# Side-chain mutations in a minibinder against protein UXT

The surface covered on protein UXT from Hydroidolina has three parts: a helical face of mixed charged and nonpolar residues, an exposed strand edge, and a loop rich in aromatic rings. A 90-residue minibinder lays one strand against the helices, pairs another with the edge, and sets its own helices over the loop. All structures and outcomes here are computed, and none is measured.

Target sequence: MSKNNDLNSKVLQYEDFLNSKLKSDLLEVHKQRDLVYKEMAEYLQLKKTIEIIQQQQKENINSHKQFELRTKIDLGCNFYCQALIPDTSFVYVSVGYGYFVQMTLEEAIIFINKKMKILTEKSDRFVKDSAKIKAHIRLVMEGLREIQNLNVEK

Starting binder: SRMLRAIQADPENQRLQRAVRRAHRRFERAKRRGASPRVIRRAQRALKRAVMRFARHIARFGKRRQPNATVTIRQIQNSDGGGTAVIIVQ

The two are predicted to dock like this:
Amino acid sequence: MSKNNDLNSKVLQYEDFLNSKLKSDLLEVHKQRDLVYKEMAEYLQLKKTIEIIQQQQKENINSHKQFELRTKIDLGCNFYCQALIPDTSFVYVSVGYGYFVQMTLEEAIIFINKKMKILTEKSDRFVKDSAKIKAHIRLVMEGLREIQNLNVEK
Amino acid sequence: SRMLRAIQADPENQRLQRAVRRAHRRFERAKRRGASPRVIRRAQRALKRAVMRFARHIARFGKRRQPNATVTIRQIQNSDGGGTAVIIVQ
Repeated sequence: MSKNNDLNSKVLQYEDFLNSKLKSDLLEVHKQRDLVYKEMAEYLQLKKTIEIIQQQQKENINSHKQFELRTKIDLGCNFYCQALIPDTSFVYVSVGYGYFVQMTLEEAIIFINKKMKILTEKSDRFVKDSAKIKAHIRLVMEGLREIQNLNVEK
Repeated sequence: SRMLRAIQADPENQRLQRAVRRAHRRFERAKRRGASPRVIRRAQRALKRAVMRFARHIARFGKRRQPNATVTIRQIQNSDGGGTAVIIVQ
């Protein structure tokens, strides 16, 4: 009733742990990491959108100044009926739990950068967790190989 | 700042905020209890709708200040399954 039955039982136990626990845990960590990466990508796209709007406002100010000089010469309402100053743009950002905060475009960039720092720290923790699980998987696989080598040799 | 105080005092704003908080609590509760993916997705959609309703209401105050403004609404799905709404009035 031999060591071979005990070794085979241990192999099955280790294989079950590897396939149903460790690999499952790895998939979950990668899923969570990828959700963080997706959120980060969306904030980067938003930041880019806001930066484009800031550049458009900067170009409108420059064009408005040059256009005002030329427009006193050839006023056409369709061409610049924008006597408006660009600082009227603002962003309302949901900060959670049903609250919105009014921000300038510059303040929104600062908010995004702070959020990106938090998300980077979160993704780094998931990367660390993934590495720990991968190391554990390697140790279990090495143990299985050793057990199976002993089993085969006898 | 006067516009921000007017928004905060508005009864519809307060009602919409409460709706967002209720939807958020339901979504978080479903996640904690391990509800089915279908139930979690339904709660998440309800939260997104509540946030969008609230965002459109906030945009109304922006349009009052700039009636010809372009309003852009973006909703970012957070990694925890919640959401962040961003309203740009230009």

Each round mutates the incumbent, the best binder so far.

## Round 1: arginine 21 to tryptophan

Arg21, in the binder's second helix, hydrogen-bonds to target Tyr99. Judged against the incumbent, the tryptophan variant's predicted hold is looser. It has no reliable placement, so a poor fit of the bulky ring is only a guess. Arginine stays.

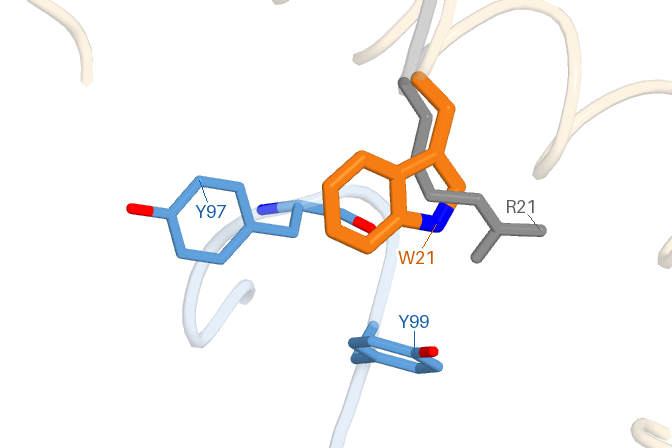
Arginine 21 (gray) to tryptophan (orange), overlaid on the earlier pose, with target Tyr97 and Tyr99 (blue). The close-ups each come from a single predicted structure, whose polar contacts are dashed; only those that persist from model to model count as bonds in the text.

## Round 2: phenylalanine 54 to tyrosine

Phe54, in the binder's third helix, rests against target Gly98 and Phe100. With tyrosine, the modelled interface binds about the same. The new ring meets target Ile73 instead, suggesting a different pose without a net gain, and the incumbent stands.

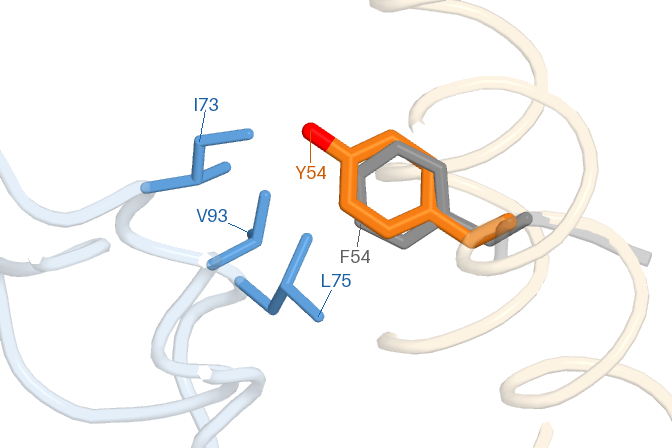
Phenylalanine 54 to tyrosine, with the old binder overlaid on the new pose, beside target Ile73, Leu75 and Val93.

## Round 3: isoleucine 76 to asparagine

Ile76, in the binder's first strand, nestles against target Glu42, Tyr43 and Leu46. The predicted effect of asparagine on affinity is detrimental. No dependable pose emerges, but a polar amide probably substitutes poorly for hydrocarbon here. Isoleucine stays.

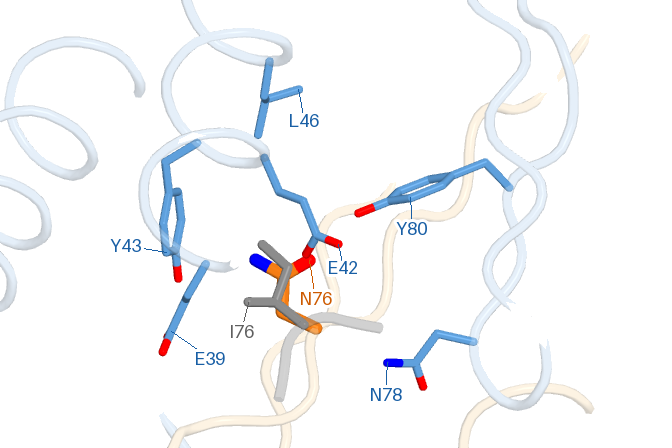
Isoleucine 76 to asparagine, with target Glu42, Tyr43 and Leu46.

## Round 4: phenylalanine 54 to glutamine

An amide replaces the binder ring lying against target Gly98 and Phe100. The variant wins on predicted affinity by a wide margin and becomes the incumbent.

Gln54 keeps both contacts and hydrogen-bonds to the Gly98 backbone. Glycine leaves its backbone accessible, and a flexible amide may satisfy it where neither phenylalanine nor tyrosine does. Binder Ser1 also gains a hydrogen bond to target Gln102, and binder Leu47 meets target Tyr97.

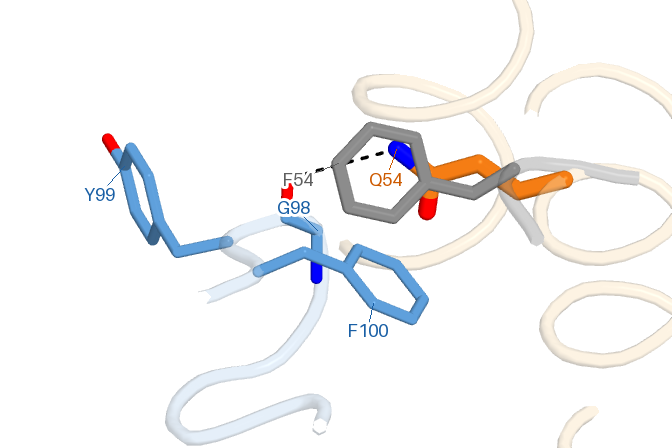
Phenylalanine 54 to glutamine, with target Gly98, Tyr99 and Phe100.

## Round 5: arginine 21 to valine, isoleucine 87 to methionine

Binder Arg21 now only grazes target Tyr97 and Tyr99. Ile87, in the binder's second strand, pairs backbones with target Tyr92 and lies against Tyr92 and Phe100. Together the mutations seem to hurt predicted binding badly, and both are dropped.

Val21 makes no lasting contact, while Met87 keeps Tyr92 but loses Phe100. Binder Gln17 trades its hydrogen bond to target Gly98 for contact with Tyr99. Either mutation could be responsible.

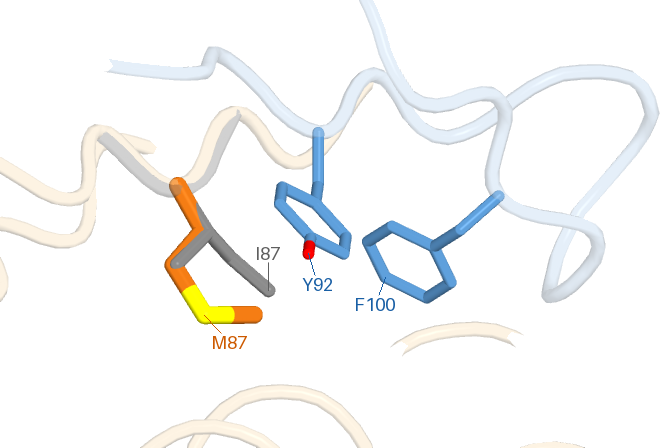
Isoleucine 87 to methionine, with target Tyr92 and Phe100.

## Round 6: serine 79 to glutamine, valine 89 to threonine

Ser79, in a binder loop, touches target Leu35 and Val36 and hydrogen-bonds to Glu39 and Lys122. Binder Val89 pairs backbones with target Phe90. The mutations are expected to make a far looser binder, and neither is kept. No trustworthy pose is available to distinguish a crowded loop from the cost of a more polar strand.

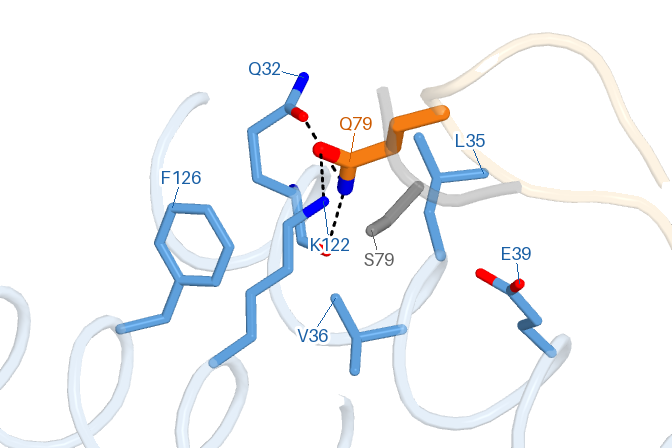
Serine 79 to glutamine, with target Leu35, Val36, Glu39 and Lys122.

## Round 7: threonine 84 to valine

Thr84, in the binder's second strand, brushes target Tyr43, Val93 and Ser94. The valine variant's computed hold is much looser than the incumbent's, so threonine stays.

Val84 rests on Ser94. The two side chains are similar in shape, which points to the missing hydroxyl. Thr84 hydrogen-bonds to Tyr43 in the starting design, but its faint contacts in the incumbent do not explain so large a loss.

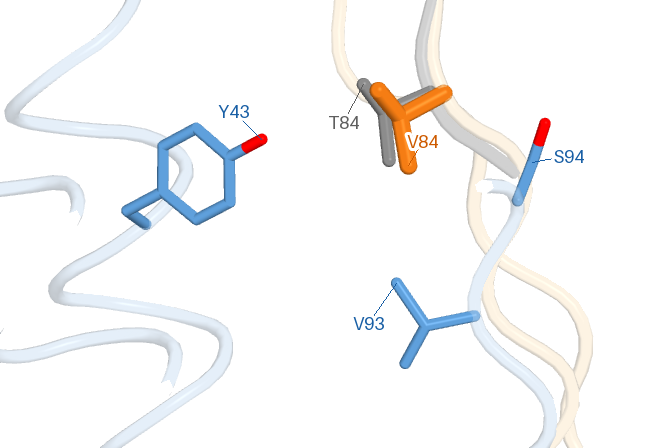
Threonine 84 to valine, with target Tyr43, Val93 and Ser94.

## Round 8: alanine 85 to serine

Binder Ala85 hydrogen-bonds through its backbone to target Ser94 and touches Phe100. With serine, the modelled interface binds worse, and alanine stays. Those contacts persist, while binder Leu47 leaves target Tyr97 and binder Gln17 meets target Tyr99. A hydroxyl may be costly to bury beside the Phe100 ring.

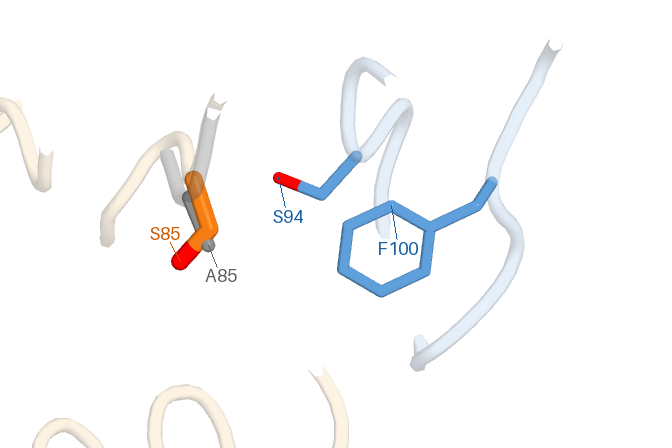
Alanine 85 to serine, with target Ser94 and Phe100.

## Round 9: glutamine 17 to arginine

Gln17, in the binder's second helix, touches target Gly98 and hydrogen-bonds to its backbone. The predicted effect of arginine on affinity is beneficial, and it is carried forward.

Arg17 gives up that bond and lies along Gly98 and Tyr99. Binder Val20 gains contact with target Gly98. Target Tyr97 loses binder Leu47 but gains contact with binder Arg21 and a hydrogen bond with binder His24. The benefit may come from the whole helix settling against the loop.

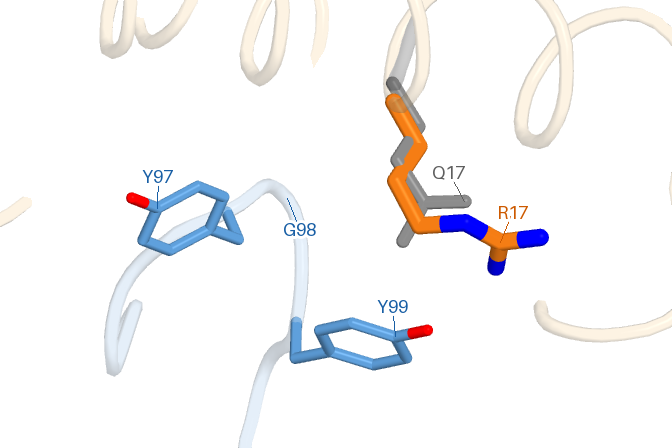
Glutamine 17 to arginine, with target Tyr97, Gly98 and Tyr99.

## Round 10: arginine 17 to glutamate

This mutation reverses the charge lying against target Gly98 and Tyr99. The variant loses on predicted affinity, so arginine stays. Glu17 touches only Gly98. A carboxylate may be unwelcome near the loop's backbone carbonyls, to which it cannot donate a hydrogen bond.

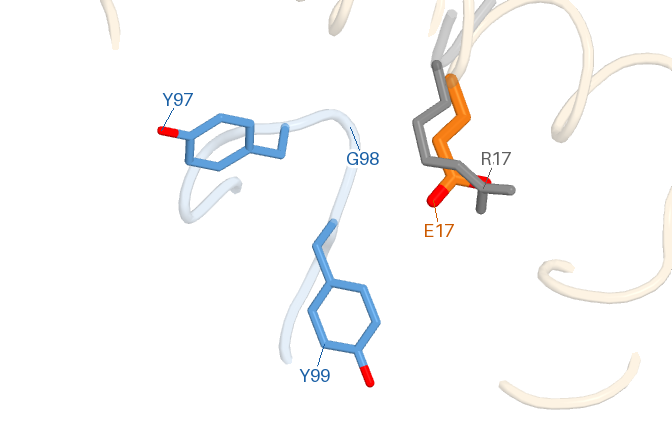
Arginine 17 to glutamate, with target Tyr97, Gly98 and Tyr99.

## Round 11: glycine 62 to isoleucine, glycine 83 to phenylalanine

Gly62, in the binder's third helix, has no stable target contact, and Gly83, in its second strand, skims target Ser94. The pair seems to help predicted binding, and both enter the incumbent.

Ile62 reaches target Tyr92, while Phe83 still only skims Ser94. Binder Ile87 stops packing against Tyr92, and binder His24 loses its hydrogen bond to target Tyr97. New nonpolar contact or a stiffer backbone could help, but neither mutation can be credited alone.

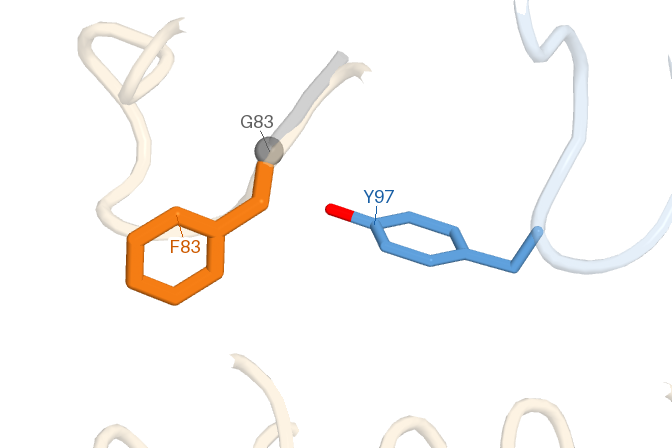
Glycine 83 to phenylalanine, with target Tyr97.

## Round 12: phenylalanine 83 to tyrosine

Binder Phe83 makes only glancing contact with target Ser94. With tyrosine, the interface is predicted to bind no differently, so phenylalanine stays. The contact remains marginal, and the added hydroxyl apparently finds no partner.

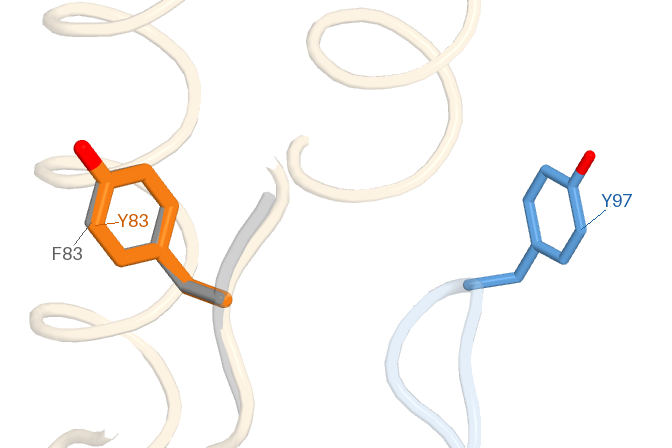
Phenylalanine 83 to tyrosine, with target Tyr97.

## Round 13: valine 89 to isoleucine

Binder Val89 pairs with target Phe90 and now also touches Tyr92. No effect on affinity is expected from isoleucine, and valine stays. Both contacts survive, suggesting that either branched hydrocarbon suits this strand position.

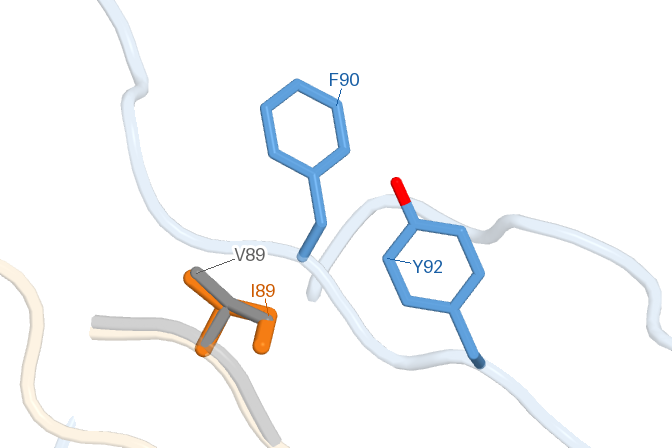
Valine 89 to isoleucine, with target Phe90 and Tyr92.

## Round 14: glutamine 90 to phenylalanine

Gln90, at the binder's C-terminus, leans on target Ile53. The phenylalanine variant ties on predicted affinity and is not adopted. The ring keeps that contact, and binder Ile88 meets target Leu46. A chain end may be too mobile to profit from extra bulk.

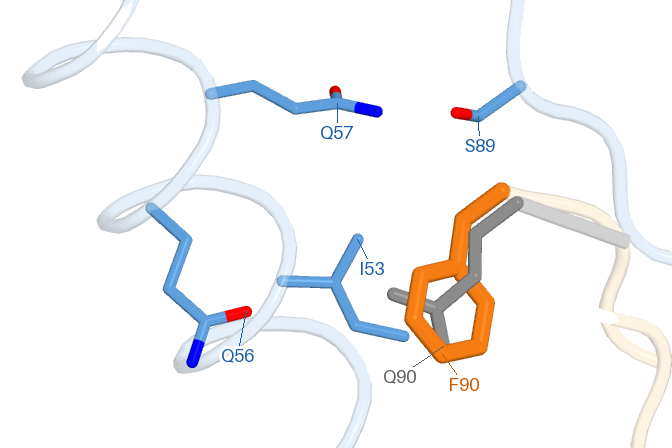
Glutamine 90 to phenylalanine, with target Ile53, Gln56, Gln57 and Ser89.

## Round 15: serine 1 to aspartate, arginine 17 to alanine

Binder Ser1 hydrogen-bonds to target Gln102, and binder Arg17 covers target Gly98 and Tyr99. The pair seems not to matter for predicted binding, and the incumbent stands.

Asp1 bonds to Gln102 through its backbone, and Ala17 touches only Gly98. Binder Leu4 meets Gln102, while binder Gln77 loses its backbone bond to target Glu42. Unless the mutations offset each other, arginine's reach to Tyr99 is dispensable.

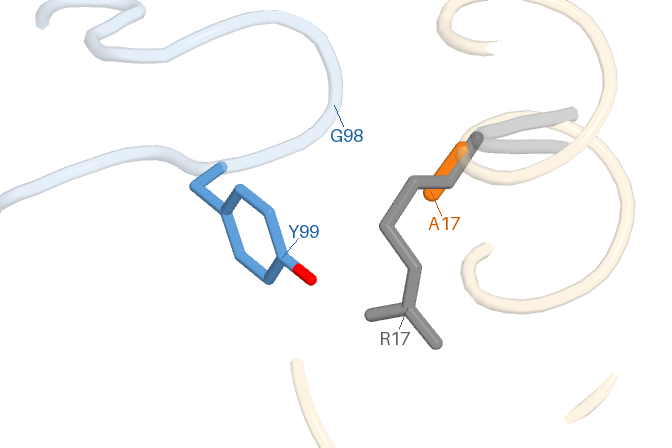
Arginine 17 to alanine, with target Gly98 and Tyr99.

## Round 16: arginine 74 to histidine, serine 79 to tyrosine

Arg74, in the binder's first strand, hydrogen-bonds to target Thr49, as binder Ser79 does to target Glu39 and Lys122. The mutations are expected to make the binder neither tighter nor looser, and are not kept.

His74 rests on target Leu46. Tyr79 keeps only the backbone bond to Glu39 but spreads over target Leu35, Val36, Leu119 and Lys122. Binder Gln77 and Asn78 gain hydrogen bonds to target Lys38 and Glu39, respectively. These gains plausibly balance the lost bonds.

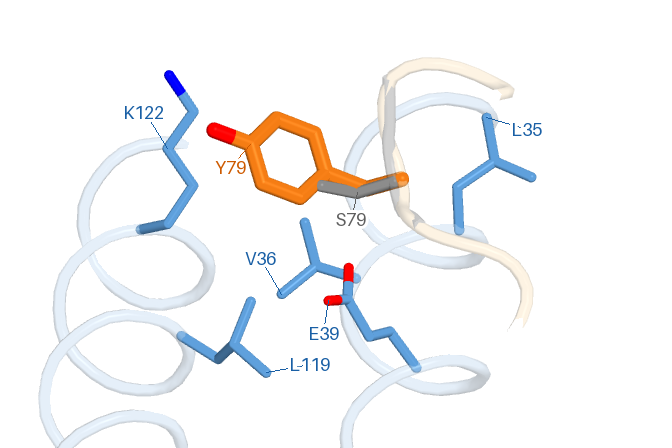
Serine 79 to tyrosine, with target Leu35, Val36, Glu39, Leu119 and Lys122.

## Round 17: arginine 74 to lysine, serine 79 to glutamine

The same binder side chains, bonded to target Thr49, Glu39 and Lys122, change again. The variant's predicted hold is neither firmer nor looser, and the incumbent stands.

Lys74 scarcely reaches target Leu46 and Thr49. Gln79 keeps the backbone bond to Glu39 and touches target Leu35, Val36 and Lys122. Tolerance of glutamine here casts suspicion on binder Thr89 in round 6, although the backgrounds differ.

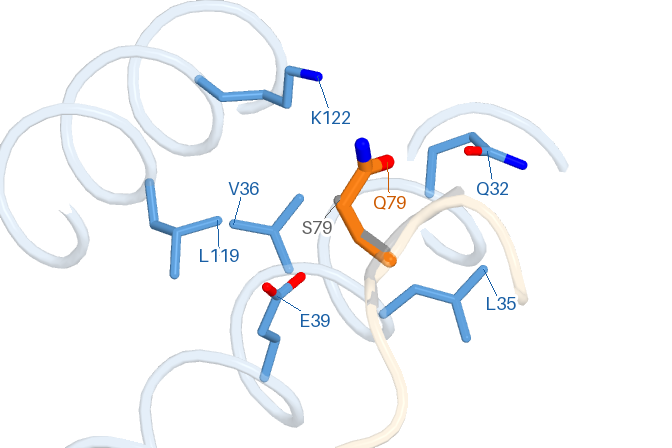
Serine 79 to glutamine, with target Leu35, Val36, Glu39 and Lys122.

## The resulting design

The best design is the round 11 variant, which carries phenylalanine 54 to glutamine, glutamine 17 to arginine, glycine 62 to isoleucine and glycine 83 to phenylalanine. Its predicted binding is far better than the starting binder's, and its interface is modelled with confidence.

Final sequence: SRMLRAIQADPENQRLRRAVRRAHRRFERAKRRGASPRVIRRAQRALKRAVMRQARHIARFIKRRQPNATVTIRQIQNSDGGFTAVIIVQ

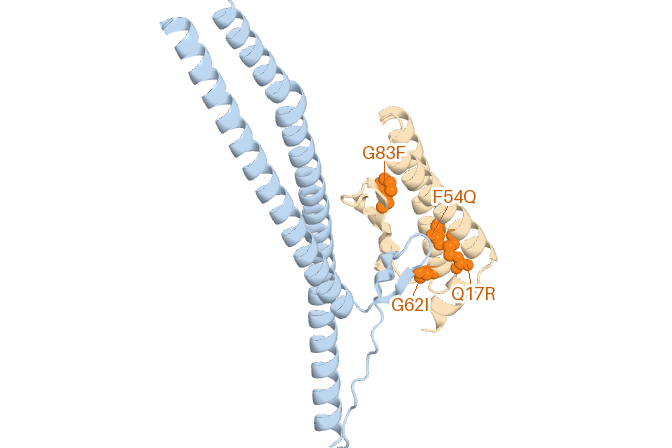
The final complex, with the target pale blue, the binder pale orange and side chains that differ from the start as orange spheres.

## What UXT wants from a binder

At the target's aromatic loop, the predictions favor glutamine over an aromatic ring at binder position 54, where it can bond to the backbone of target Gly98. At binder position 17 they prefer arginine to glutamine or glutamate, though alanine is tolerated in a paired mutation. Tryptophan at 21 is disfavored.

Along the strand edge, they favor backbone pairing through binder positions 85, 87 and 89, with threonine over valine at 84, alanine over serine at 85, and valine or isoleucine at 89. Binder Met87, Val21 and Thr89 are suspect, though each appears only in a pair. Binder Ile62 and Phe83 are jointly preferred to glycines.

On the helical face, the predictions favor nonpolar isoleucine over asparagine at binder position 76. Binder positions 74, 79 and 90 appear more permissive, accepting quite different side chains with little change in predicted affinity.